The target is a DUF493 family protein from Victivallis.

Target sequence: MAKQIDPQKQELRFPVDWEFRVIVETAKAEAARPALAAVLEKYEQPPLLHNGLNSSSGRYQTFKAPATLISREMMEALAADLAAVEGVKFVL

Starting nanobody, numbered sequentially along the chain: QVQLVESGGGLVQTGDSLRLSCAASGRTSSNYAMGWFRQAPGKERELVAAIRWSDGDTYYADFAKGRFTISRDNAKNMLYLRMSSLKPEDTAVYYCAATTLYRRSGRGGAHIYWGQGTQVTVSS

The predicted pose of the binder on its target:
């Protein structure tokens, strides 16, 4: 994999294909999935989430949210909107 | 700004243990999460473990269950990943990552930071 992080500032170089990991409480995951897809659609990304690995405790489900990010401003706004969905515990 | 520096990688044998460290510097007072990702050549980056900073809640991928432990030291701004019972399949570059969340006048935002990565190689 090519390095996509600016070593001096530890920042991504844009544009970049990115795949957010969105970790959601299992009890909230069914409702969260369409809400997360709507966030992707707001940023003109395919509203397609892929299932990630389940947590070892069963308390969380992981979704993969791919996006083509054209700027840090877009990345930050999209990540914040994903994190605001009810039941989301982590966005990485 | 947050800066992340990983350390602790290396060449080990199957069955060994290894502790990775990630030193975080800069602003750390916000609501955020930290985690470890890994990527082997030709494979997708995969989440290994994550911890929410505010309450210490943790998440582990299935392959990490019972073998890996994520932990933090708030006073030192350190994130750790203790890996035990290492297998050749665990060979990868391990990256530390952090997400900080903030809100400004009528708009939310987040900063996402990545370290440079540290190589872990597990020989048979």
């Amino acid at each position: 994999m090519a390095k996509q992080i600016d070593p001096q500032k530890q920042e991504l170089r844009f544009p970049v294909d990115w795949e957010f990991r969105v970790i959601v409480e299992t009890a909230k995951a069914e409702a969260a999935r369409p809400a997360l897809a709507a966030v992707l659609e707001k940023y003109e990304q395919p509203p397609l989430l892929h299932n990630g690995l389940n947590s070892s405790s069963g308390r969380y489900q992981t979704f993969k949210a791919p996006a083509t990010l054209i700027s840090r401003e877009m990345m930050e706004a999209l990540a914040a909107d994903l994190a605001a969905v009810e039941g989301v515990k982590f966005v990485l | 700004q947050v800066q992340l520096v990983e350390s602790g990688g290396g060449l080990v044998q199957t069955g060994d243990s290894l502790r990775l460290s990630c030193a975080a510097s800069g602003r750390t007072s916000s609501n955020y999460a930290m985690g470890w990702f890994r990527q082997a050549p030709g494979k997708e980056r995969e989440l290994v473990a994550a911890i929410r900073w505010s309450d210490g809640d943790t998440y582990y991928a299935d392959f990490a269950k019972g073998r890996f432990t994520i932990s933090r030291d708030n006073a030192k701004n350190m994130l750790y990943l203790r890996m035990s019972s290492l297998k050749p399949e665990d060979t990868a570059v391990y990256y530390c990552a952090a997400t900080t969340l903030y809100r400004r006048s009528g708009r939310g935002g987040a900063h996402i930071y990545w370290g440079q990565g540290t190589q872990v190689t597990v020989s048979s």

Every structure and every verdict on binding here comes from a prediction, not a measurement.

## Round 1

How does the starting nanobody fare with the mutations R52Y and T58I?

Prediction: It scores far below the unchanged sequence, which remains the parent. In the binder's CDR2, Arg52 originally lies against target Lys89 and Phe90, despite sharing the lysine's positive charge, while Thr58 only grazes target Arg59 and Tyr60. The variant cannot be placed reliably, so its contacts offer no explanation.

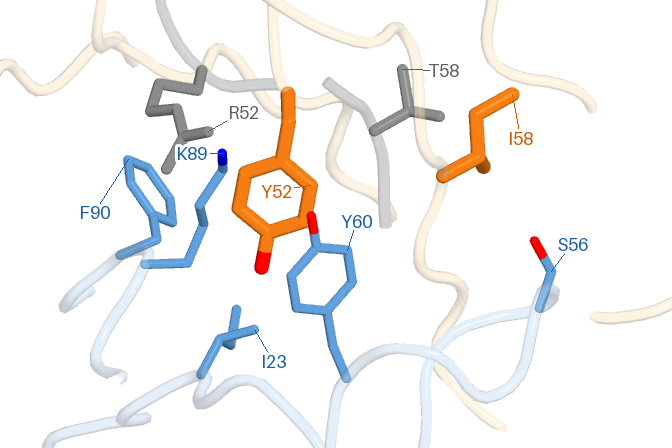
R52Y and T58I near target Tyr60, Lys89 and Phe90, with old side chains gray, new ones orange and target residues blue. These views use one predicted model apiece and draw its polar contacts as dashes; a bond that most other predictions lack is treated as absent in the text.

## Round 2

What follows from A33I in CDR1 and G108Y in CDR3?

Prediction: The pair is predicted to bind worse and is dropped. Binder Ala33 lightly touches target Phe90 and Leu92, and Gly108 skims target Ala80. Either larger side chain might crowd the interface, but there is no dependable model to confirm this.

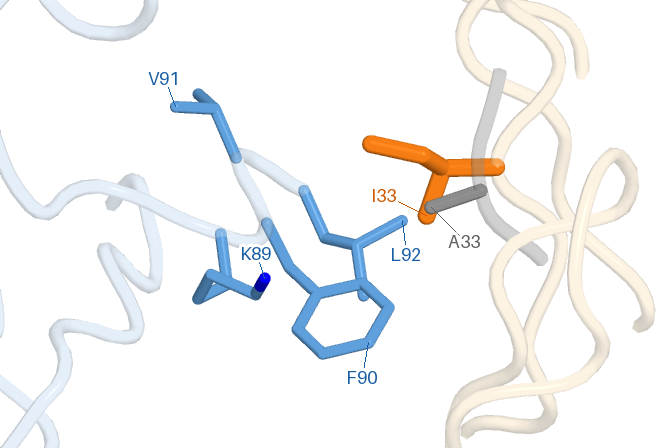
A33I beside target Lys89, Phe90, Val91 and Leu92.

## Round 3

How do N31I and H111A compare with the parent sequence?

Prediction: They score about level with it and are not kept. Binder position 31 has no stable contact before or after. His111 hydrogen-bonds to target Glu76, whereas Ala111 only brushes that helix. Binder contacts with target Leu53 and Ser56 also lapse. The histidine's bond therefore seems dispensable.

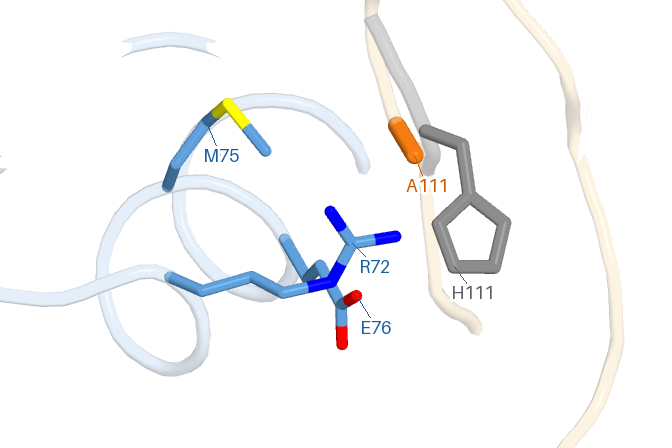
H111A beside target Arg72, Met75 and Glu76.

## Round 4

What happens with Y59M and A97Y?

Prediction: The calculation strongly disfavors them, and the parent stands. Binder Tyr59 nestles among target Ile23, Ser55, Tyr60 and Phe90, hydrogen-bonding to Thr62 and the Leu53 backbone. Methionine lacks both its ring and its hydroxyl, and tyrosine may not fit where binder Ala97 grazes target Leu92. With the variant's placement uncertain, either could be responsible.

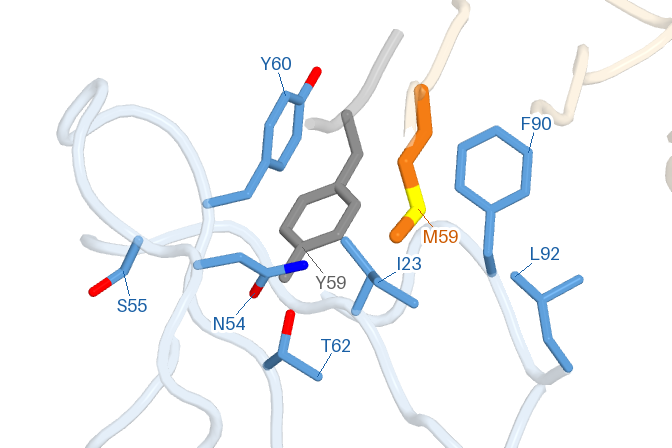
Y59M among target Ile23, Ser55, Tyr60, Thr62 and Phe90.

## Round 5

What is the effect of combining G109V with H111A?

Prediction: This variant is predicted to bind better and becomes the parent sequence. Binder Val109 rests against target Glu76, which glycine hardly reaches, while Ala111 gives up the hydrogen bond to it. Binder Trp114 gains contact with target Leu12, and some framework contacts with target Leu53 and Ser56 disappear. Round 3 points toward valine as the useful mutation, though it is not tested alone.

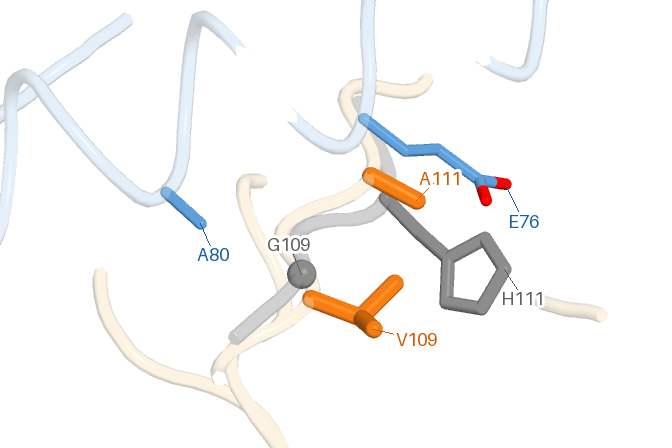
G109V and H111A near target Glu76 and Ala80.

## Round 6

Where does the design stand after N31I and G108L?

Prediction: It scores far above the parent, and both mutations are carried forward. Binder Ile31 still finds no lasting partner, but Leu108 sits against target Ala80, which glycine only skims. Elsewhere, binder Arg45 and Tyr95 now meet target Met1, and Ile112 meets target Leu92. The interface may settle more closely overall, but the gain cannot be assigned to one mutation.

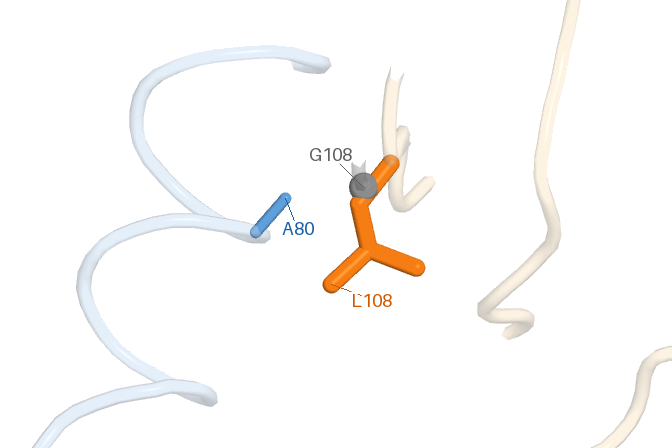
G108L beside target Ala80.

## Round 7

What does L108D do on its own?

Prediction: Predicted binding is essentially unchanged, and Leu108 stays. Aspartate makes only glancing contact with target Ala80, so leucine's hydrophobic packing there seems unnecessary and does not explain the previous gain.

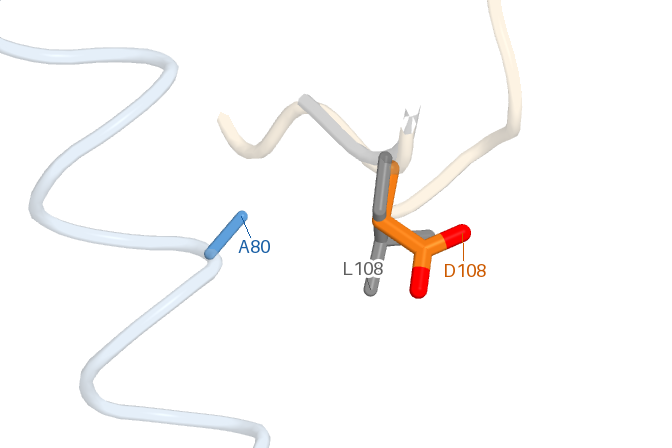
L108D beside target Ala80.

## Round 8

How does the calculation treat Y32N with I51L?

Prediction: It heavily disfavors the pair, which is discarded. In the parent, binder Tyr32 hydrogen-bonds to the backbone of target Lys89 and covers Phe90 and Val91. The shorter Asn32 scarcely reaches Lys89, and binder Leu101 loses target Ala80. Either residue at binder position 51 only grazes Phe90, making the missing tyrosine the likelier cause.

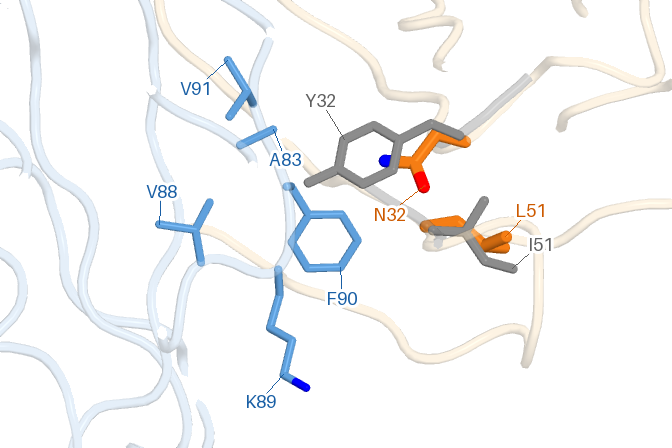
Y32N and I51L near target Lys89, Phe90 and Val91.

## Round 9

What comes of Y32K together with R52P?

Prediction: The variant is predicted to bind far worse, so the parent is retained. Binder Lys32 holds none of the tyrosine's contacts, and Leu101 and Leu108 both leave target Ala80. Pro52 still lies against target Lys89 and Phe90, without arginine's like charge. Losing Tyr32 is again a plausible cause, although proline may also strain CDR2.

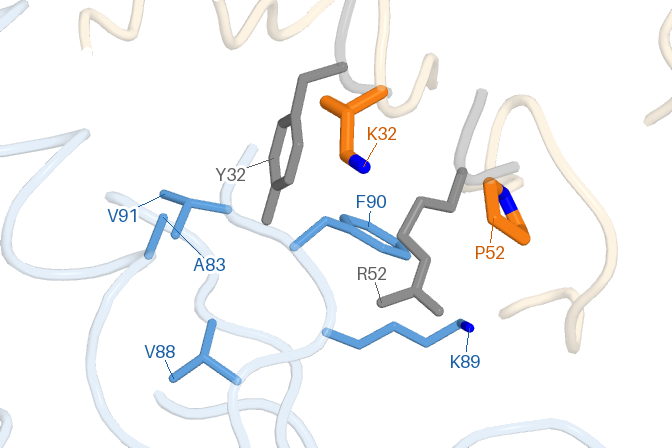
Y32K and R52P near target Lys89, Phe90 and Val91.

## Round 10

How do Y59K and Y113F affect the design?

Prediction: Together they score far below the parent and are set aside. No trustworthy arrangement of the complex emerges. Phenylalanine preserves the ring that binder Tyr113 rests on target Glu11, whereas Lys59 brings a charge into a partly hydrophobic site, which suggests it is the more disruptive mutation.

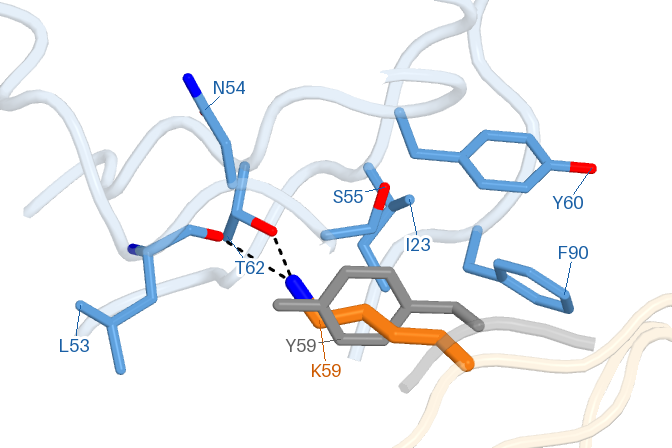
Y59K among target Ile23, Leu53, Tyr60, Thr62 and Phe90.

## Round 11

What is the result of A50V and Y59G?

Prediction: Much worse binding is predicted, and neither is adopted. Binder Val50 keeps alanine's contact with target Phe90 and adds Ile23, but Gly59 loses all of the tyrosine's interactions. The nanobody shifts, and its Arg45 lets go of target Trp18 and Glu19. The added packing apparently cannot make up for the missing ring.

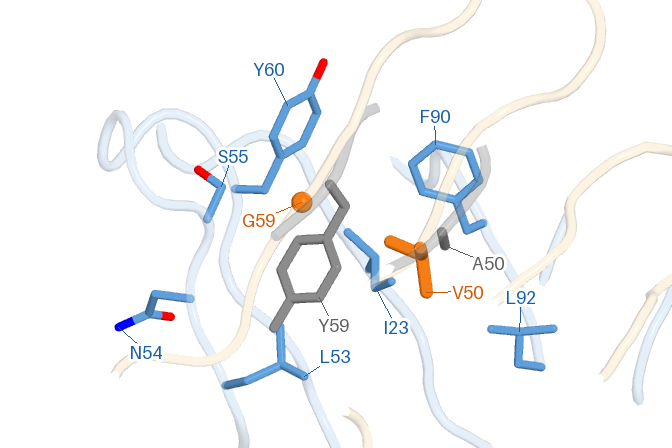
A50V and Y59G near target Ile23, Tyr60 and Phe90.

## Round 12

How does the design respond to A50K and Y59H?

Prediction: It is strongly disfavored, leaving the parent in place. Its position on the target is too uncertain to read contacts from. Histidine probably cannot span binder Tyr59's hydrogen bonds, and lysine may be too long and polar for the spot where Ala50 meets target Phe90.

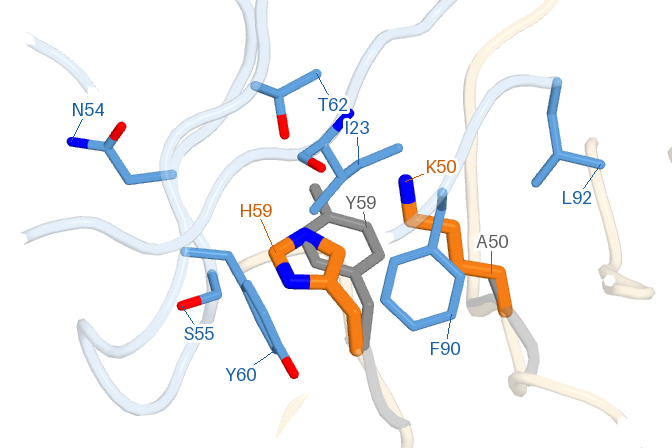
A50K and Y59H, laid onto the parent's pose, near target Ile23, Tyr60, Thr62 and Phe90.

## Round 13

What happens when G35H accompanies L108R?

Prediction: The variant falls far below the parent in score and is not taken further. Binder Gly35 just reaches target Leu92, and Leu108 leans on target Ala80, but the new side chains cannot be located with confidence. Since position 108 tolerates aspartate, crowding by His35 is a reasonable guess, though arginine may contribute.

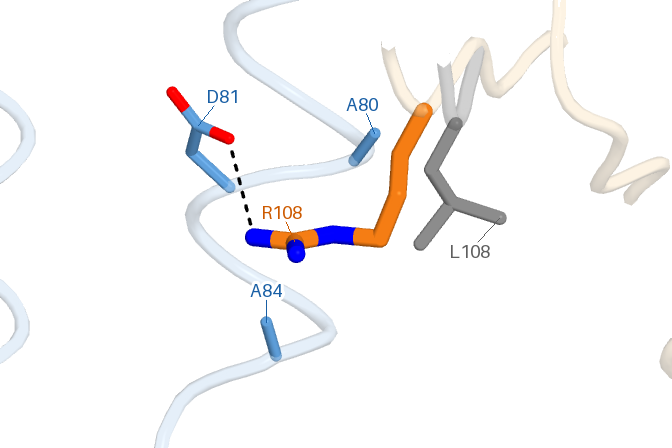
L108R near target Ala80, Asp81 and Ala84.

## Round 14

How does A33N alone compare with the parent sequence?

Prediction: It is favored by the calculation and becomes the new parent. Where alanine only brushes the target, binder Asn33 packs against target Phe90 and hydrogen-bonds to the Val91 backbone. Binder Tyr32 trades packing on Val91 for Lys89, and Leu47 gains target Leu92. A small amide seems to suit this strand's exposed backbone, offering a bond that the isoleucine side chain of round 2 cannot form.

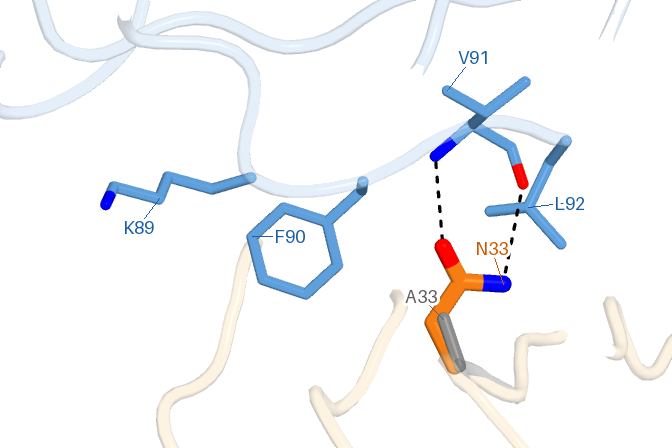
A33N beside target Lys89, Phe90, Val91 and Leu92.

## Round 15

What do D57Q and L101I do together?

Prediction: They score about the same as the parent, which is kept. Binder Gln57 retains the hydrogen bond to target Tyr60 but loses aspartate's salt bridge to target Arg59. Leu101 lies against target Ala80 and Ala83, whereas Ile101 only grazes Ala83, and binder Leu108 also leaves Ala80. These contacts appear to count for little.

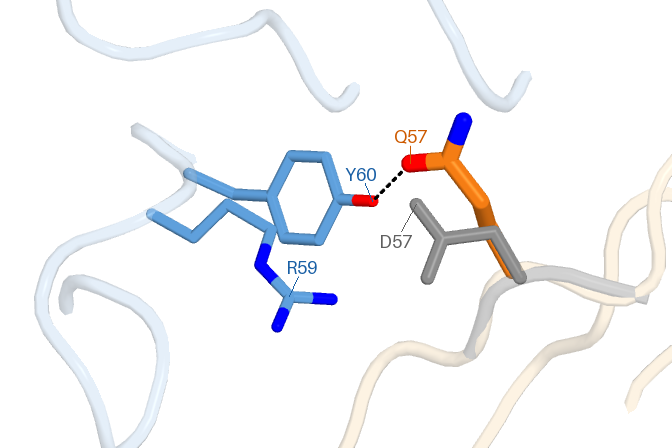
D57Q beside target Arg59 and Tyr60.

## Round 16

What is the effect of Y102R?

Prediction: It is neither favored nor disfavored, and Tyr102 stays. Neither side chain engages the target consistently in this parent, which probably explains the indifference.

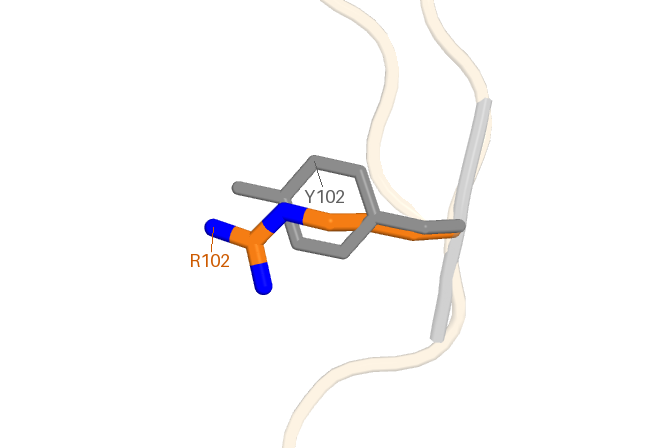
Y102R, with no target residue near enough to draw.

## What the target wants

The best design is the parent sequence from round 14. It carries N31I, A33N, G108L, G109V and H111A, has a confidently modelled interface, and is predicted to bind far better than the starting nanobody.

Final sequence: QVQLVESGGGLVQTGDSLRLSCAASGRTSSIYNMGWFRQAPGKERELVAAIRWSDGDTYYADFAKGRFTISRDNAKNMLYLRMSSLKPEDTAVYYCAATTLYRRSGRLVAAIYWGQGTQVTVSS

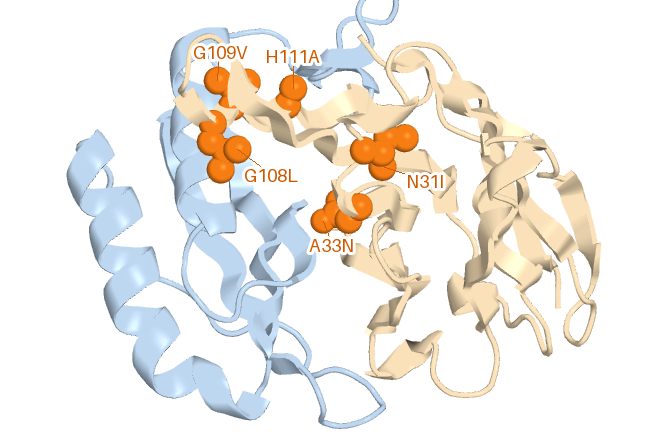
The final complex, with the target pale blue, the binder pale orange and side chains that differ from the start as orange spheres.

The predictions favor a binder that surrounds target Phe90 and hydrogen-bonds to the backbone on either side of it. Binder Tyr32 and Asn33 do both, and Asn33 is the only gain traced to a single mutation. Binder position 59 appears to need tyrosine, whose ring suits target Ile23, Tyr60 and Phe90 and whose hydroxyl can serve nearby polar groups. Every variant replacing binder Tyr32 or Tyr59 scores far lower, although each also carries a second mutation.

Along the target helix at Glu76 and Ala80, the favored designs replace the binder's glycines with Leu108 and Val109, though aspartate does about as well at 108. Binder positions 57, 101, 102 and 111 seem to tolerate the substitutions tried.

The predictions argue against removing either key tyrosine. More tentatively, because the evidence comes from pairs, they also disfavor replacing binder Arg52 or putting bulky side chains at positions 33, 35, 50 and 97, which face target Phe90 and Leu92.